The target is a DUF6503 family protein from Bacteroidota, possibly a single domain of it. Its binding site consists mostly of strands, with adjoining loops and a little helix, and mixes hydrophobic side chains with charged ones.

Target sequence: MMQKLLDPGLNYEYLGEASFNEREYHTIKITFNQIGDKPTDIYQIYLNKETLLVDRFLFTVADKGVMDTPLLMEIKYEEIEGKLIPSHRRYKKSSWDANVIDAPWIEVKWSDIRFNNDLTIEDLEKSQ

The binder is a 119-residue nanobody, which starts as: EVQLVESGGGLVQPGGSLRLSCAASGRTSGINPMGWFRQAPGQEREFVALILWNGGITDYSDSAKGRFTISRDNAKNTVYLQMNSLKPEDTGVYFCAALDILDIFTVYWGQGTQVTVSS

Numbering is sequential along each chain and follows no antibody scheme. All structures and binding outcomes here are computational estimates, and none has been measured. Each variant is made from, and compared with, the best design so far, called the parent.

Q: If we swap in A97F, at the base of CDR3, does the binder hold onto the target any differently?

A: Yes, it is predicted to lose hold, so the parent stays. Binder Ala97 only grazes target Leu52, whereas phenylalanine packs against it. Elsewhere, contacts with target Glu50 and Phe115 disappear, suggesting that the larger ring disturbs the surrounding fit.

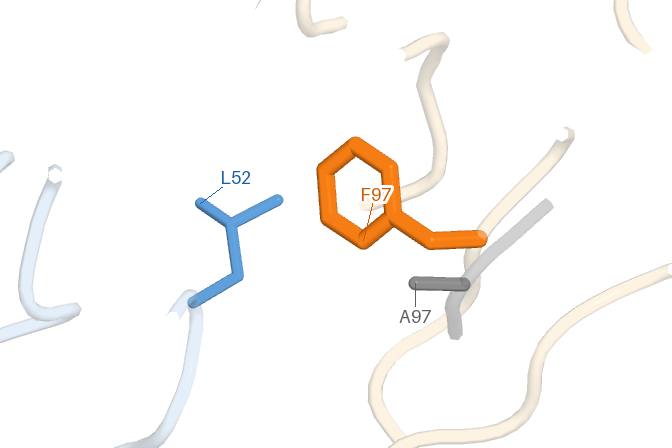
A97F beside target Leu52, with the old side chain gray, the new one orange and target residues blue. In every panel, a dashed line is a polar contact in that particular model; the description keeps to bonds found in a majority of the models.

Q: Would the binder bind better or worse after L50I in CDR2?

A: Neither; predicted binding is similar, and the parent is kept. Binder Leu50 rests against target His26 and Leu47, while isoleucine meets Leu47 and Leu52. These equally sized hydrophobic side chains seem to trade one contact for another.

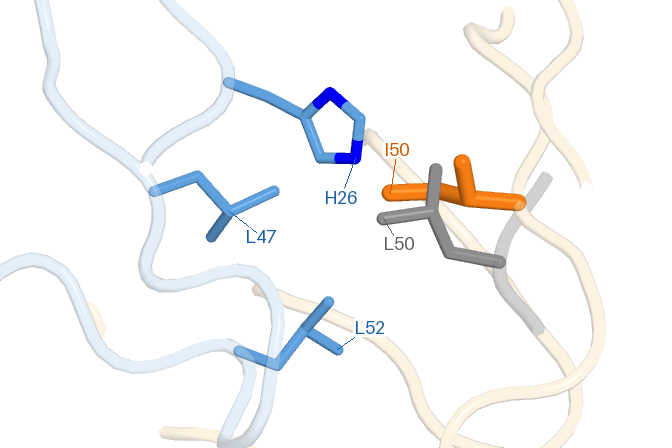
L50I with target His26, Leu47 and Leu52.

Q: Does F105Y in CDR3 reduce how well the binder holds on?

A: No, the modelled hold becomes firmer, and this variant becomes the parent. Binder Phe105 lies against target Ile45, Val54, Phe57 and Phe115. With tyrosine the pose shifts, and the side chain settles among target Ile75, Tyr77, Pro86 and Arg89, hydrogen-bonding to the arginine. Binder Ile104 picks up target Phe57. A ring with a polar tip probably suits this hydrophobic patch bordered by a charge.

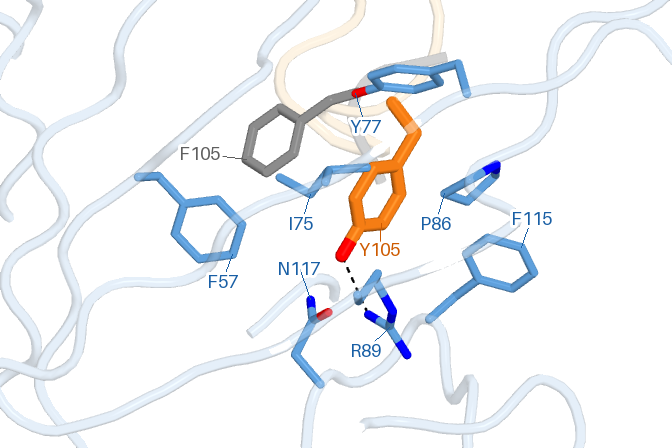
F105Y among target Phe57, Ile75, Tyr77, Pro86, Arg89 and Phe115.

Q: Do S29F in CDR1 and V107R in CDR3 bring about stronger binding than the parent's?

A: Yes, stronger binding is predicted, and both are carried forward. Binder Arg107 keeps valine's contacts with target Leu52 and Leu53 and adds a hydrogen bond to the backbone of target Thr51. Binder position 29 has no stable contact before or after. Arginine offers the more visible explanation, but the pose shifts again and neither mutation is tested alone.

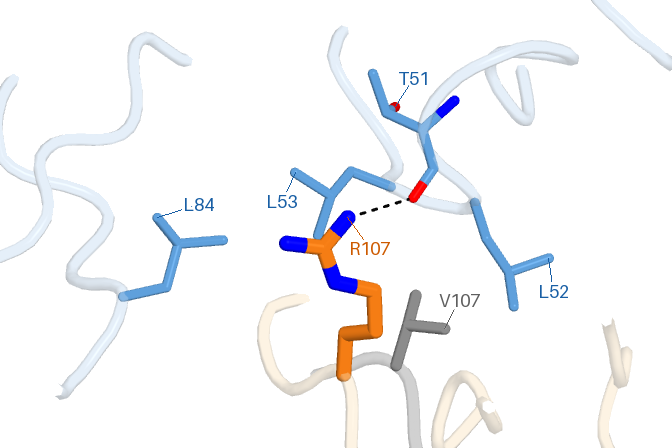
V107R with target Thr51, Leu52, Leu53 and Leu84.

Q: Tell me, does pairing I57R in CDR2 with D103T in CDR3 hurt binding?

A: Yes, predicted binding suffers badly, and both are dropped. Binder position 57 still leans on target Tyr14, while position 103 loses a faint contact with target Phe115. Binder Asp59 also stops packing against target Lys49. These small changes do not readily explain so large a loss.

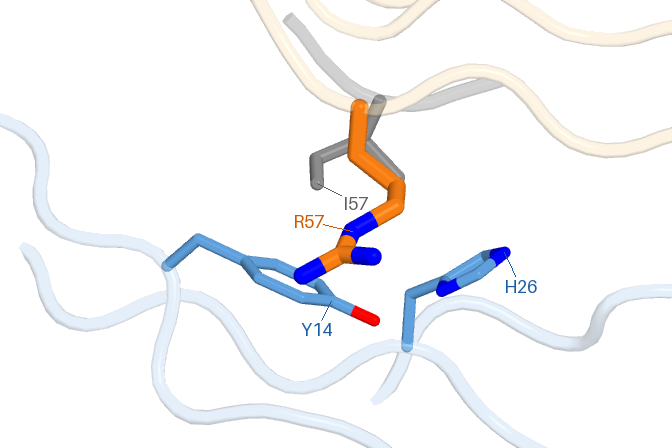
I57R beside target Tyr14 and His26.

Q: Do the CDR3 mutations I104N and Y105I help or hurt?

A: They hurt greatly in the prediction, so the parent stands. Binder Ile104 covers target Val54 and Phe57, while binder Tyr105 hydrogen-bonds to target Arg89. In the shifted pose they exchange roles, with Asn104 making the bond and Ile105 covering the hydrophobic pair. The exchange apparently fails to make up for losing both the ring and the salt bridge from binder Asp59 to target Lys49.

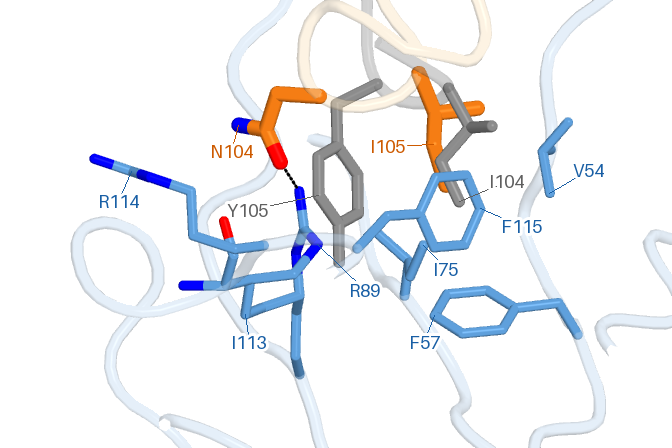
I104N and Y105I with target Val54, Phe57, Ile75, Arg89 and Phe115.

Q: If we swap in P33K in CDR1, does the hold change?

A: Yes, the computed hold is far weaker, and proline stays. Binder Pro33 sits against target Leu47. A long, charged lysine may fit poorly at that hydrophobic spot, but the variant cannot be placed reliably, so its contacts are unknown.

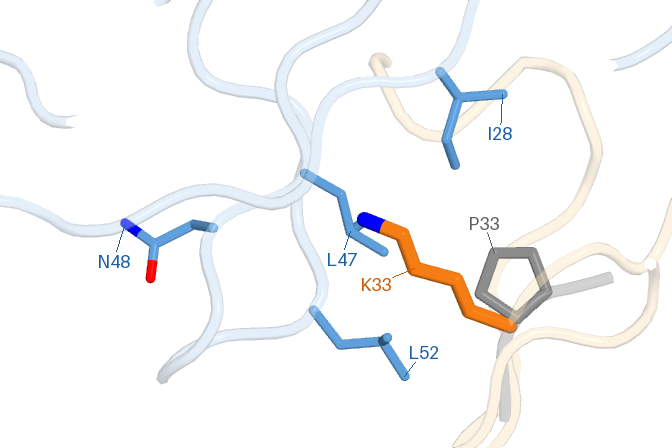
P33K laid onto the parent's pose, near target Ile28, Leu47, Asn48 and Leu52.

Q: Would binding be better or worse after L50D and L52F in CDR2?

A: Much worse, by the prediction, and neither is kept. In the current parent, binder Leu50 contacts target His26 and Lys49, and binder Leu52 contacts target Tyr14 and Ile28. The variant yields no trustworthy pose. Burying a charge or crowding in a ring could each be responsible.

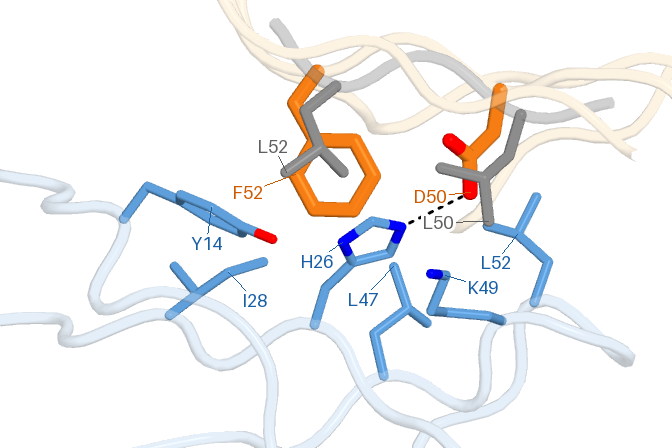
L50D and L52F with target Tyr14, His26, Ile28, Leu47, Lys49 and Leu52.

Q: May I ask whether I31V in CDR1 and A98R in CDR3 reduce the hold?

A: Yes, the predicted hold is sharply reduced, so the parent remains. Binder position 31 still meets target Tyr12, and position 98 still only brushes target Leu52. CDR3 even gains contacts with target Ile28 and Leu10. The contacts do not explain this result, though a bulky, charged arginine may be hard to accommodate at the loop's base.

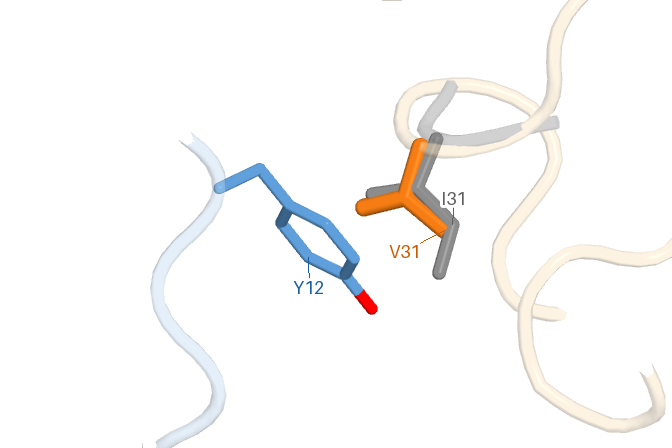
I31V beside target Tyr12.

Q: Does combining L50I in CDR2 with L102N in CDR3 strengthen binding?

A: No, modelled binding weakens, and the pair is discarded. Binder position 50 keeps target His26 but trades target Lys49 for Leu52. Position 102 skims the target's N-terminal region as either residue. Binder Asp59 loses its packing with target Lys49 and approaches the like charge of target Glu17. The earlier neutral result for L50I casts suspicion on L102N, but it comes from a different parent.

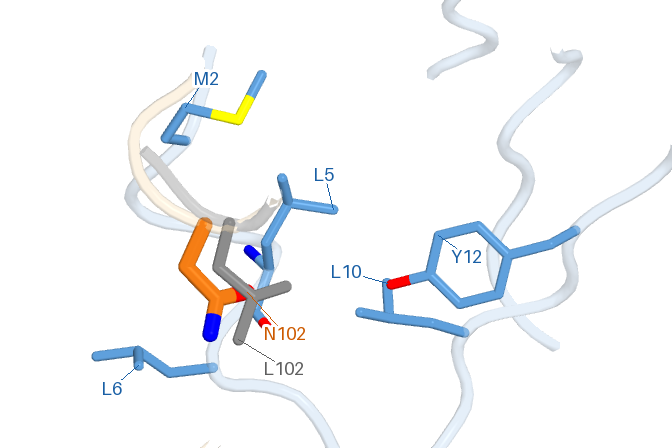
L102N near target Met2, Leu5, Leu6, Leu10 and Tyr12.

Q: Tell me, do P33D in CDR1 and L52F in CDR2 hurt binding?

A: Yes, binding is expected to suffer severely, and the parent is retained. Binder Pro33 touches target Leu47, and binder Leu52 touches target Tyr14 and Ile28, but no dependable pose emerges for their replacements. Both variants containing L52F fare this way, yet each also puts aspartate in place of a nonpolar residue, so the cause remains open.

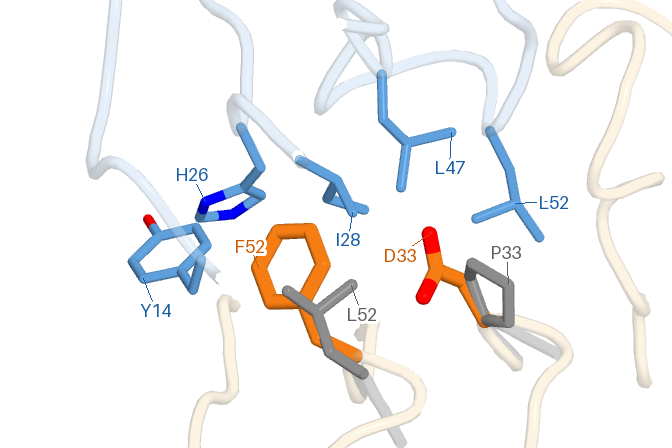
P33D and L52F laid onto the parent's pose, with target Tyr14, His26, Ile28, Leu47 and Leu52.

Q: Does Y105D help or hurt?

A: It hurts predicted binding greatly, so tyrosine stays. Binder Asp105 forms a salt bridge with target Arg89 and still touches target Tyr77 and Pro86, but no longer reaches target Phe57 or Ile75. The hydrogen bond from binder Asp59 to target His26 also goes. A charge pair seems a poor substitute for the ring's broad packing.

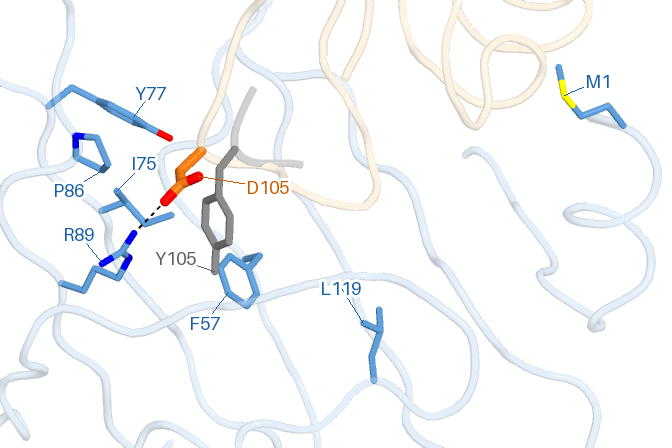
Y105D among target Phe57, Ile75, Tyr77, Pro86 and Arg89.

Q: With D59I in CDR2, does the binder hold on any differently?

A: Yes, it is predicted to lose much of its hold, and aspartate stays. Binder Asp59 hydrogen-bonds to target His26 and forms a salt bridge with target Lys49. Isoleucine can do neither and rests against target Tyr14 instead. The pose shifts and CDR1 loses contacts with target Tyr12 and Leu47, suggesting that the aspartate helps position the whole binder.

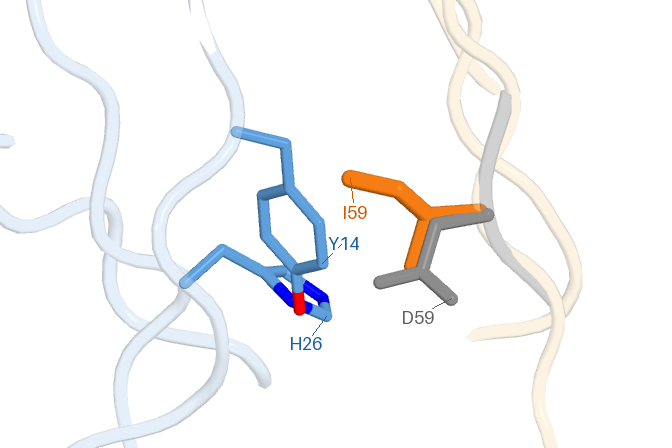
D59I near target Tyr14 and His26, with the old binder laid onto the new pose.

Q: Would the binder bind better or worse after R107Y?

A: Worse, according to the prediction, so arginine is kept. Both side chains lie against target Leu52 and Leu53. Tyrosine exchanges the hydrogen bond to the target backbone at Thr51 for bonds at Leu52 and Val54. Meanwhile, binder Phe37 and Asp59 lose packing with target Glu50 and Lys49, respectively, which may outweigh the new bonds.

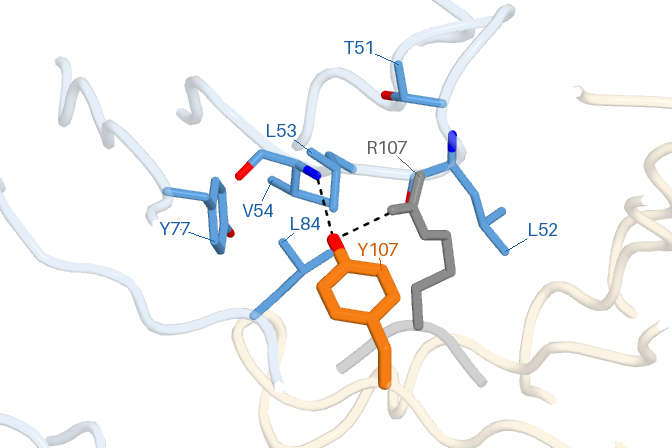
R107Y with target Thr51, Leu52, Leu53, Val54, Tyr77 and Leu84.

Q: Do D59Y and Y105V together reduce the hold?

A: Yes, the computed hold falls steeply, and both are dropped. The mutations remove the charge that pairs with target Lys49 and the tyrosine that reaches target Arg89. The new pose is too uncertain to interpret, but single mutations at both positions suggest that either could contribute.

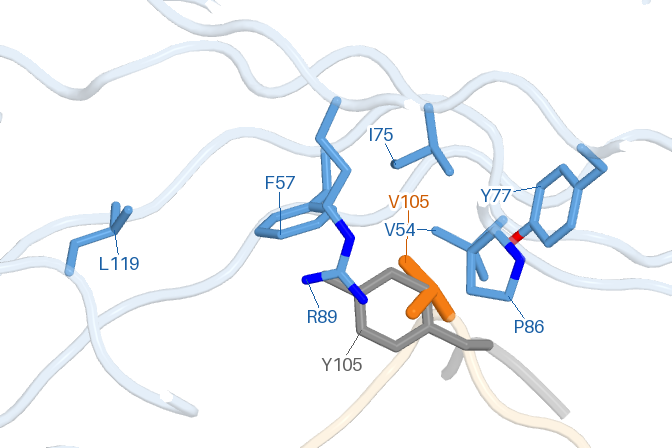
Y105V with target Val54, Phe57, Ile75, Tyr77, Pro86 and Arg89.

Q: Do L102D and Y105N bring about stronger binding than the parent's?

A: No, predicted binding weakens, and the parent stands. Where leucine makes only glancing contacts, binder Asp102 meets target Lys4 and Leu5 and hydrogen-bonds to the latter's backbone. Binder Asn105 bonds to target Tyr77 and touches Pro86, but gives up target Phe57, Ile75 and Arg89. The new polar contacts may only partly offset the missing ring.

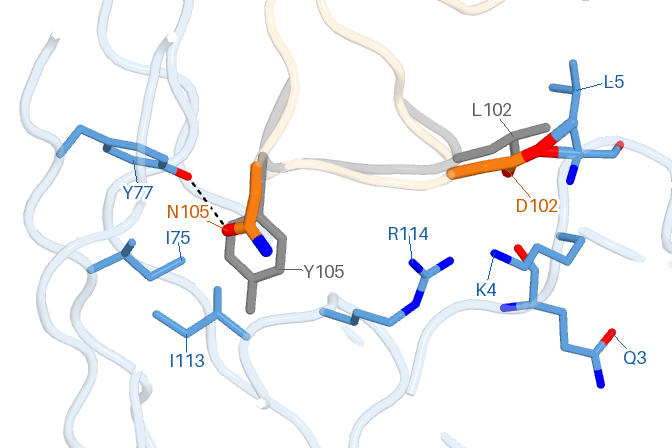
L102D and Y105N with target Gln3, Lys4, Leu5, Ile75 and Tyr77.

Q: Tell me, does the CDR3 pair L99F and Y105R hurt binding?

A: Yes, modelled binding suffers heavily, and neither is kept. Binder Phe99 packs against target Leu52, which leucine only brushes, but binder Arg105 retains just target Pro86 from tyrosine's partners. The pose shifts, losing contacts with target Leu47, Glu50 and Thr51. Lost ring packing and repulsion from target Arg89 are plausible causes, though L99F may contribute.

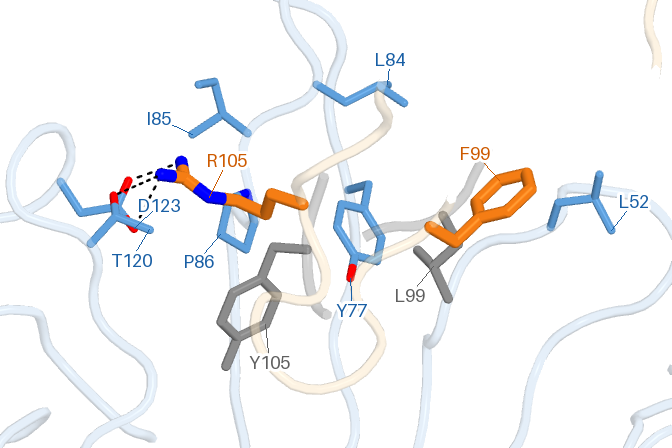
L99F and Y105R with target Leu52, Tyr77, Leu84, Ile85 and Pro86.

The best design overall carries S29F, F105Y and V107R. It is predicted to bind far better than the starting nanobody, with moderate confidence in the modelled interface.

Final sequence: EVQLVESGGGLVQPGGSLRLSCAASGRTFGINPMGWFRQAPGQEREFVALILWNGGITDYSDSAKGRFTISRDNAKNTVYLQMNSLKPEDTGVYFCAALDILDIYTRYWGQGTQVTVSS

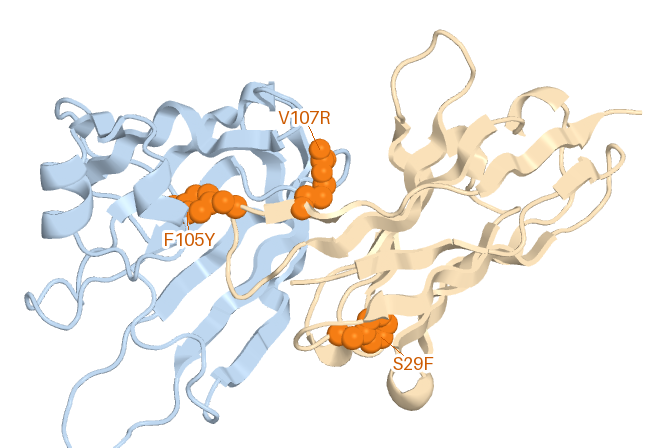
The final complex, with the target pale blue, the binder pale orange and the side chains changed by S29F, F105Y and V107R as orange spheres.

For this target, the predictions most clearly favor tyrosine at binder position 105 and aspartate at 59. The tyrosine packs among target Phe57, Ile75, Tyr77 and Pro86 while hydrogen-bonding to Arg89, and the aspartate engages target His26 and Lys49. At binder position 107 they favor arginine over tyrosine, with the side chain lying along target Leu52 and Leu53 and a hydrogen bond to the backbone of Thr51.

Around these anchors, the favored design keeps hydrophobic packing, although most of these positions are not tested singly. Binder Ile104 covers target Val54 and Phe57, and binder Pro33 meets target Leu47. Binder Ile31, Leu52, Trp53, Ile57 and Ile101 cover the strands around target Tyr12, Tyr14 and Ile28, while framework Phe37 and Phe47 rest on the target loop around Glu50.

The predictions argue against replacing either main anchor, adding bulk at binder position 97, or putting a charge at position 33. Charges at binder positions 50, 57 and 98 also fare poorly, though only paired mutations test them. An added salt bridge or hydrogen bond appears to be worth little when it costs the packing around it.